Point mutations in a minibinder against a bacterial DUF2017 domain-containing protein

Target sequence: MRIETGPTGGRDFEFAAPEAALLRQALETTLLAYQTPPVELDPMVGNVWYRQAGLREAGIRGEDAFHWVEGLHEVRLERERLGRRWMKTLPLVGQAGRWFLPKEEVEAFVATLNDHRLRRAAEFDLGEGDLEVRAMEKSKGDKRVALVEIHFLAWMIELILQE

Starting binder, 75 residues: METVKQQAKKVLRDQINEAFENADNGGGTLDELIKLFAALNAVKKMPEDVNSEEAEKAVESGDPEAIVKAAEKAL

Here is the predicted structure of the unmutated complex.
Amino acid sequence: MRIETGPTGGRDFEFAAPEAALLRQALETTLLAYQTPPVELDPMVGNVWYRQAGLREAGIRGEDAFHWVEGLHEVRLERERLGRRWMKTLPLVGQAGRWFLPKEEVEAFVATLNDHRLRRAAEFDLGEGDLEVRAMEKSKGDKRVALVEIHFLAWMIELILQE
Amino acid sequence: METVKQQAKKVLRDQINEAFENADNGGGTLDELIKLFAALNAVKKMPEDVNSEEAEKAVESGDPEAIVKAAEKAL
């Protein structure tokens, strides 16, 4: 894919069809997970997205922990609203195309891509060693798909943040 | 001009773009993408000042395995 910063500070994307499909699938699954109440999420994902382990370490419990998690969930629900619009404007499945991301939405988009990477890593308990060449070559099934998603989105974020 | 690290990133990014384009033609893209992304990750860890003849030859070859070996050796 190619990504260029436009005169307004927005991003102009050029997708191959498989790249647009991979992004659409990543967004769809993560936006669905945004709609899921934090208490109903996979505990590994909930710990990463909502900092539940950090709250326990700081001794934050009860109503204070609930309001912290609720605040982080409201931020994700706002991204879910933006994400529904992103999904409507992306190239259709099986099509290459151009896509425009407004400057004011770049931070939310990058945060959504990172949340997907964190969710997939948490689902498979991935560490830095799992990102090494030998470990990735040995990966199979859904773990292998998750590793591709993690690296593809990291590549996209790097291109978005280049001047 | 460009460092060896920057040249390696460019070579691997071009190959990733080709792999995604070739996916429309029915290639084995998941295995190829794994190899290319893992190589790009290894190159990102290289020191910026690496300028060995071995690293230059690996980048010129365009072989992801050779690039990975050179990147790991530079650490």

The site on the DUF2017 protein is mostly helical. Target residues Pro18, Leu22, Val133, Met136, Val148, His151, Phe152 and Trp155 form a largely nonpolar surface, accompanied by the charged side chains of Arg2, Arg144 and Glu158. The binder meets it mainly through helices 1 and 2 and the loop between them. All structures and binding outcomes described here come from prediction rather than measurement. Each variant is built from and compared with the working design, the best sequence up to that point.

Against the starting design, F37A likely loses on predicted binding by a wide margin. Binder Phe37, in helix 2, sits against target His151, Phe152 and Trp155, whereas the alanine variant cannot be placed on the target with confidence. A methyl group presumably cannot fill the space the ring occupies in this aromatic cluster. Phe37 is retained.

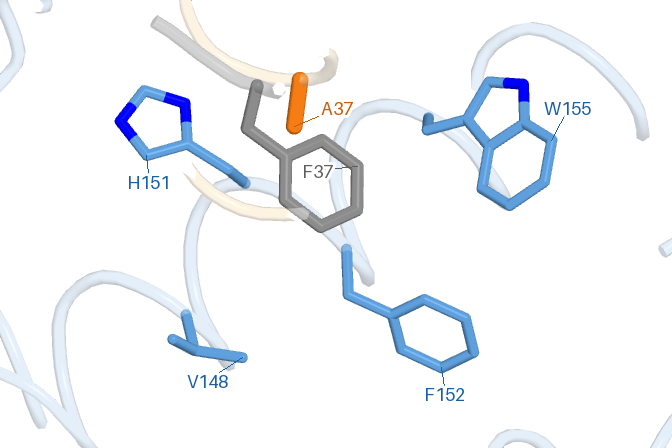
F37A, with the old side chain in gray, the new one in orange, and target Val148, His151, Phe152 and Trp155 in blue. Throughout, dashed lines are the polar contacts of just the one model drawn; only those that persist from model to model count as bonds in the text.

With L75Q in place, the binder is expected to bind the target about as well as before. Neither leucine nor glutamine makes a lasting target contact from the binder's C-terminus, which may be why added polarity matters little there. The mutation is not kept.

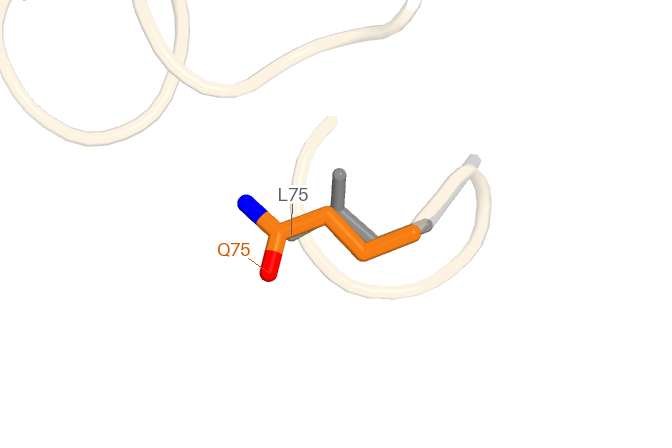
L75Q, with no target residue close enough to draw.

The modelled complex bearing I34V is likely tighter than that of the working design. In binder helix 2, Ile34 touches target Met136, Arg144 and Val148, while valine, one carbon smaller, keeps Met136 and Arg144. Losing a contact does not itself explain a gain, but the smaller branched side chain may let the helix settle more comfortably. I34V is carried forward.

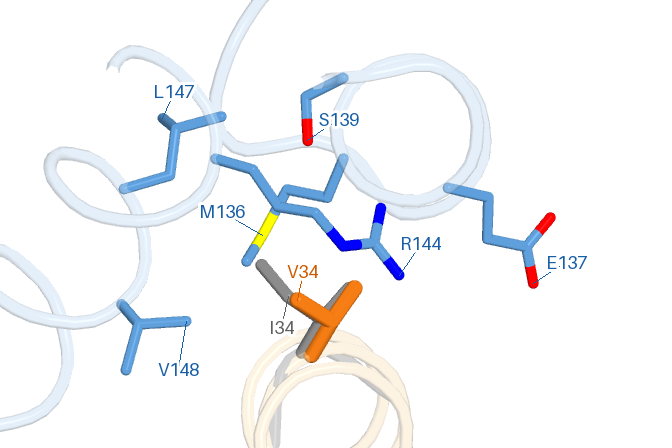
I34V among target residues including Met136, Arg144 and Val148.

Put simply, D31Y is predicted to make the binder stick less tightly. Binder Asp31, in helix 2, forms a salt bridge with target Arg144. Tyrosine lies against the same arginine but has no negative charge, and its packing appears to be a poor substitute. Asp31 stays.

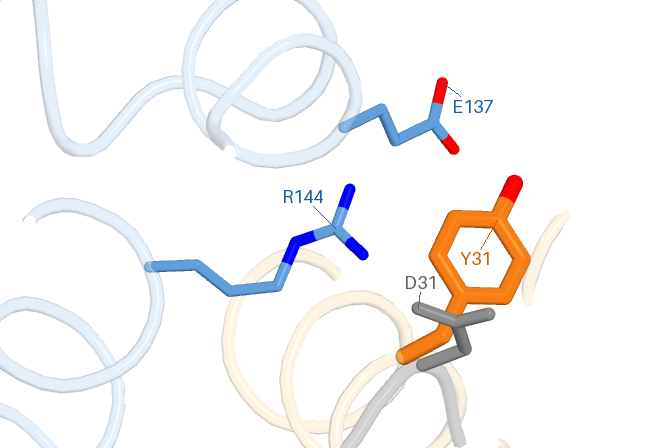
D31Y beside target Glu137 and Arg144.

The expected effect of N41Q on affinity is beneficial. In binder helix 2, Asn41 touches target His151 and hydrogen-bonds to the backbone of target Leu131; the longer glutamine keeps only His151. Elsewhere, binder Leu30 gains contact with target Val145, binder Glu72 forms a salt bridge with target Arg134, and binder Val68 leaves target Val133. The benefit may therefore come from a small shift in how the binder sits. N41Q joins the working design.

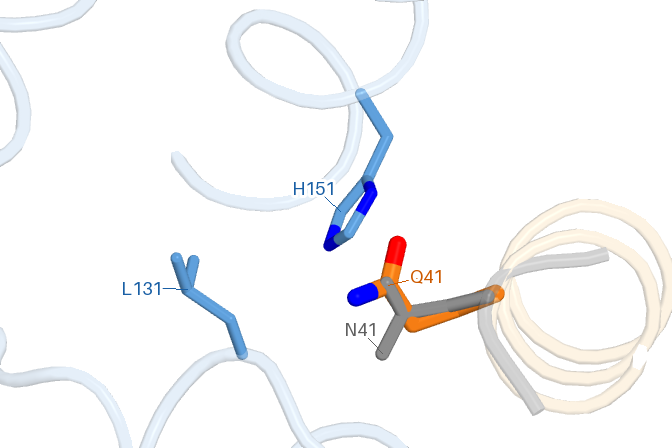
N41Q beside target Leu131 and His151.

When L40R is applied, binding is predicted to strengthen. Leu40, in binder helix 2, only grazes target Trp155, whereas arginine rests against that ring and forms a salt bridge with target Glu158. Binder Arg13 loses its own bridge to Glu158 in the process. A long side chain with a charged tip seems to suit these aromatic and acidic neighbors, at least in this sequence. L40R is adopted.

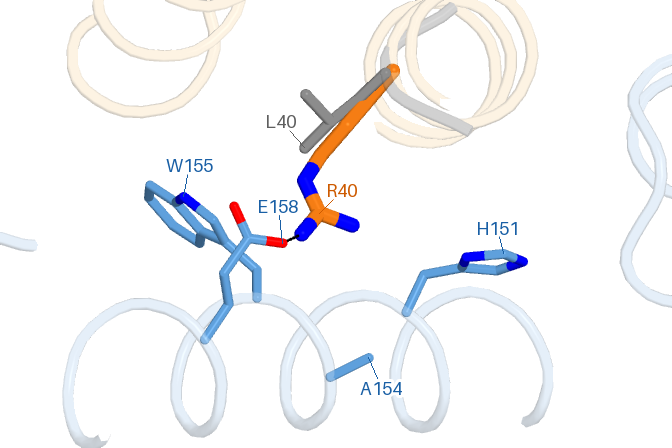
L40R with target His151, Ala154, Trp155 and Glu158.

Against the working design, R13N likely wins on computed binding. Arg13, in binder helix 1, now makes only marginal contact with target Trp155. Asparagine both packs against that tryptophan and hydrogen-bonds to it, so a short amide probably fits better than a long cation that has lost its partner. R13N is carried forward.

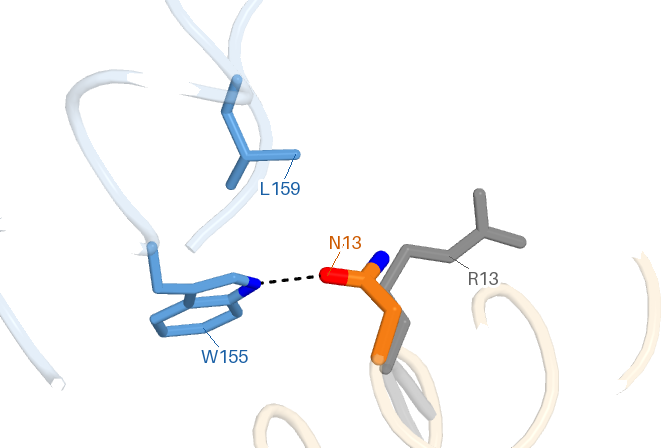
R13N beside target Trp155 and Leu159.

With L36A in place, the binder is predicted to bind the target worse. Neither residue at this helix 2 position holds a stable target contact. However, binder Phe37 loses its contact with target Val148, while binder Asp24 gains one with target Pro18. Leu36 may act indirectly by supporting the helix that presents Phe37, and it is retained.

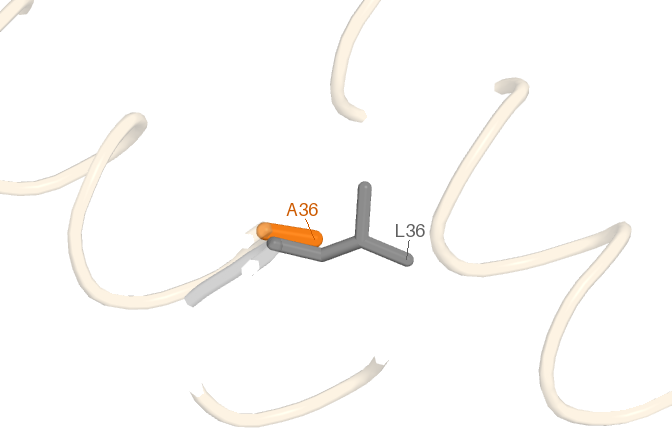
L36A, with no target residue near enough to show.

The modelled complex bearing A23P is likely about as tight as that of the working design. Ala23, in the loop after binder helix 1, touches target Pro18, and proline makes no consistent contact. This small nonpolar interaction appears to contribute little. Ala23 remains.

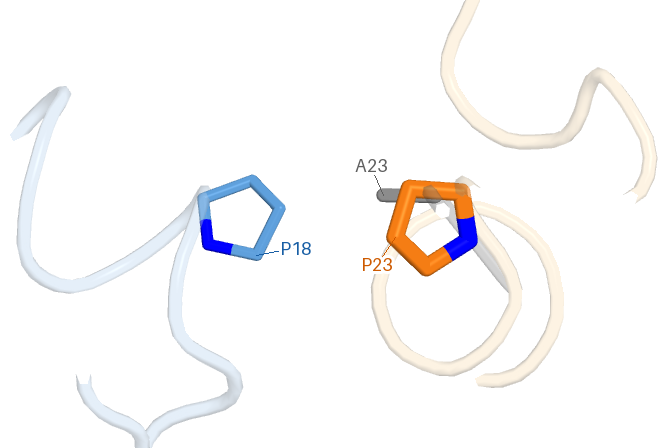
A23P beside target Pro18.

In short, L30E is predicted to loosen the binder's hold. Leu30, in binder helix 2, nestles against target Arg144, Val145 and Val148. Glutamate still touches Arg144 and adds a salt bridge to it, but gives up both valines, and binder Leu33 and Phe37 also lose Val148. The new charge pair apparently cannot repay the lost hydrophobic packing, and the mutation is dropped.

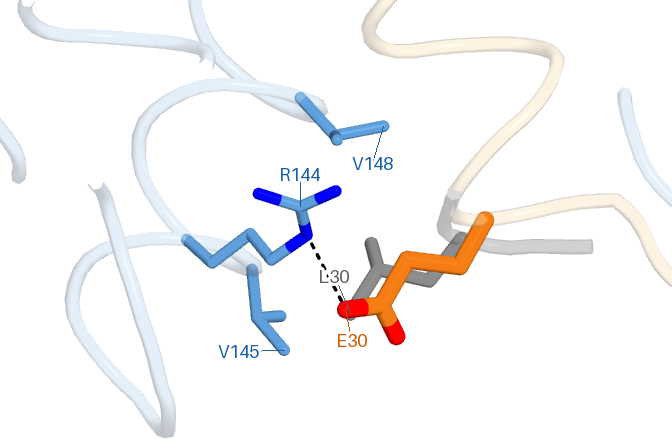
L30E with target Arg144, Val145 and Val148.

The modelled effect of A42M on affinity is detrimental. Ala42, in binder helix 2, scarcely reaches target Val133. Methionine packs against that valine, and binder Asp24 gains contact with target Pro18. These added contacts do not explain the loss, although the larger, flexible side chain may be costly to accommodate. Ala42 is kept.

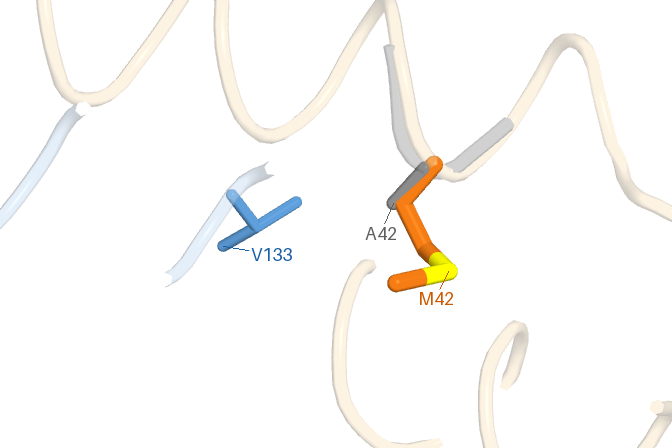
A42M beside target Val133.

When R40L is applied, binding is expected to remain essentially unchanged. Restoring leucine in binder helix 2 removes the salt bridge to target Glu158, but leucine now packs against target Trp155, which it previously only grazed. The earlier advantage of arginine may thus have depended on its surroundings, since binder position 13 has changed from arginine to asparagine in the meantime. The working design keeps Arg40.

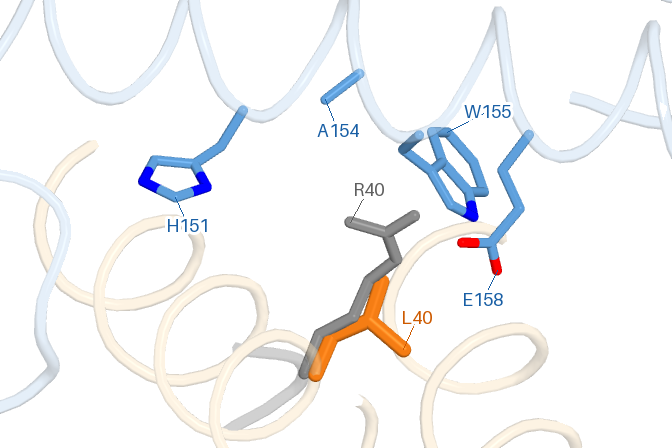
R40L with target His151, Ala154, Trp155 and Glu158.

Against the working design, E21D likely ties on predicted binding. Glu21, in binder helix 1, forms a salt bridge with target Arg2, and the shorter aspartate preserves it. Binder Asn17 also gains contact with Arg2, without evident benefit. Glu21 stays.

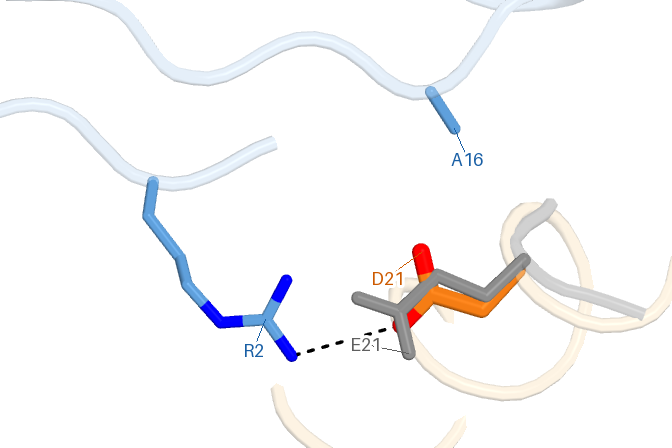
E21D beside target Arg2 and Ala16.

With D31I in place, the binder is predicted to bind the target more weakly. Isoleucine cannot form the salt bridge from binder helix 2 to target Arg144 and hardly touches that residue. Binder Leu33 and Phe37 also lose target Val148, and binder Asn17 no longer packs against target Met1. The charge pair may therefore help position the wider interface. D31I is discarded.

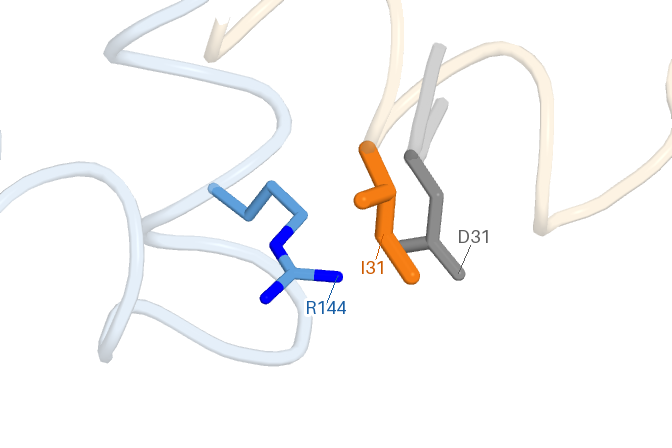
D31I beside target Arg144.

The modelled complex bearing D31W is likely much looser than that of the working design. Tryptophan lies against target Glu137 and Arg144, but the salt bridge is gone, binder Leu30 loses target Val145, and binder Leu33 and Phe37 lose target Val148. As with tyrosine and isoleucine, the missing charge is a probable cause, and the bulky indole may further displace helix 2. Asp31 is again retained.

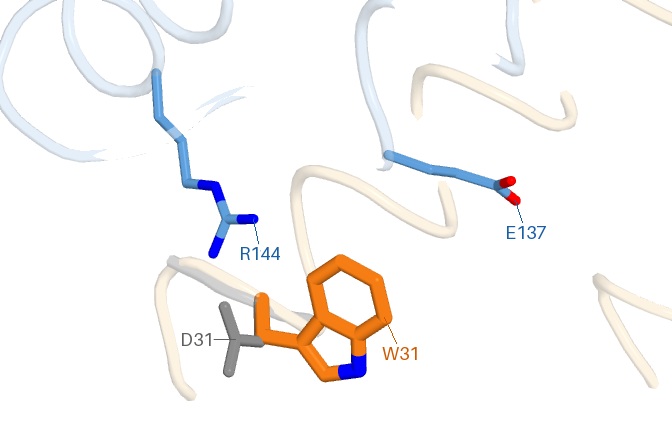
D31W beside target Glu137 and Arg144.

Put simply, E21A is expected to leave the binder sticking about as before. Alanine gives up the salt bridge from binder helix 1 to target Arg2 and only brushes target Ala16. Together with the aspartate variant, this suggests that the bridge adds little, perhaps because water competes for both charges. The mutation is not adopted.

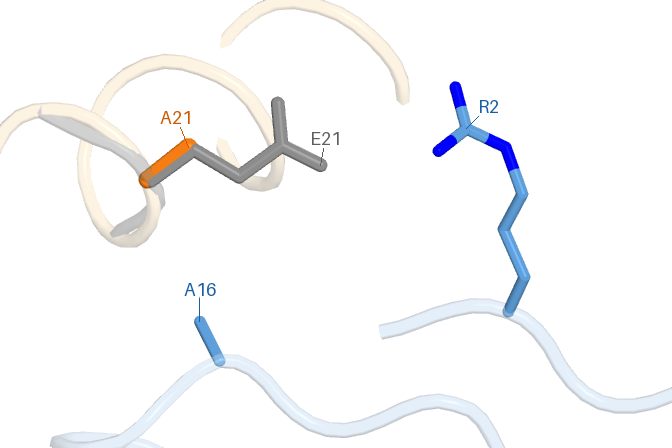
E21A beside target Arg2 and Ala16.

The predicted effect of F20K on affinity is strongly detrimental. Phe20, in binder helix 1, lodges among target Pro18, Glu19, Leu22, Phe152 and Trp155, and the lysine variant yields no reliable bound arrangement. Replacing a broad ring with a flexible, charged chain in this mostly nonpolar pocket probably removes an anchor. Phe20 is retained.

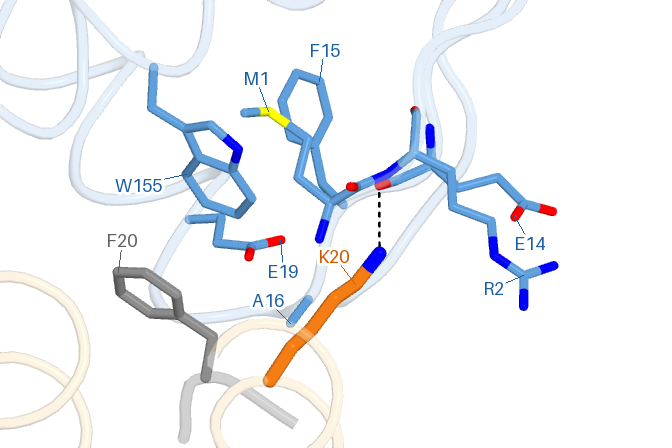
F20K among target residues including Met1, Arg2, Glu19 and Trp155.

The best design overall carries R13N, I34V, L40R and N41Q. It is predicted to bind far better than the starting design, and its interface is modelled with confidence.

Final sequence: METVKQQAKKVLNDQINEAFENADNGGGTLDELVKLFAARQAVKKMPEDVNSEEAEKAVESGDPEAIVKAAEKAL

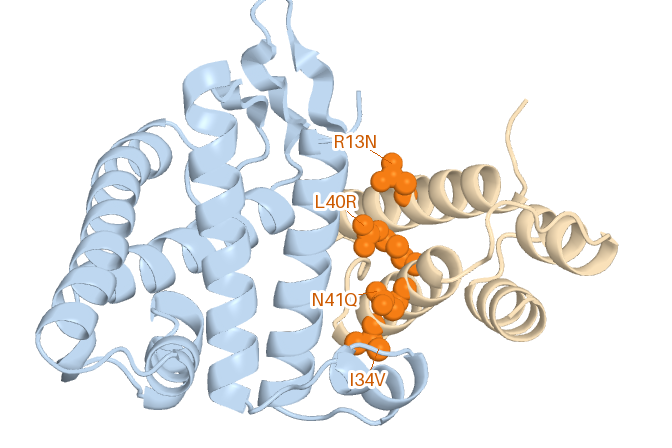
The final complex, with the target in pale blue, the binder in pale orange, and side chains that differ from the start as orange spheres.

The predictions favor a binder anchored by aromatic rings at positions 20 and 37, both meeting target Phe152 and Trp155. Along helix 2, they favor a hydrophobic Leu30 against target Val145 and Val148, an acidic Asp31 paired with target Arg144, valine over isoleucine at 34, and glutamine over asparagine at 41. Leucine is preferred to alanine at 36 despite lacking steady target contact, and alanine to methionine at 42. Beside target Trp155, they favor a short hydrogen-bonding amide at binder position 13; with that present, arginine and leucine serve about equally at 40.

The changes to avoid, by the same predictions, are removing either aromatic anchor, placing an acid at binder position 30, and exchanging the acid at 31 for a bulky uncharged side chain. Binder positions 21, 23 and 75 tolerate the substitutions tried. Salt bridges appear to differ in value: the one from binder Asp31 seems important, those from Glu21 and Arg40 can each be lost at little computed cost, and the one gained at position 30 does not make up for the packing it replaces.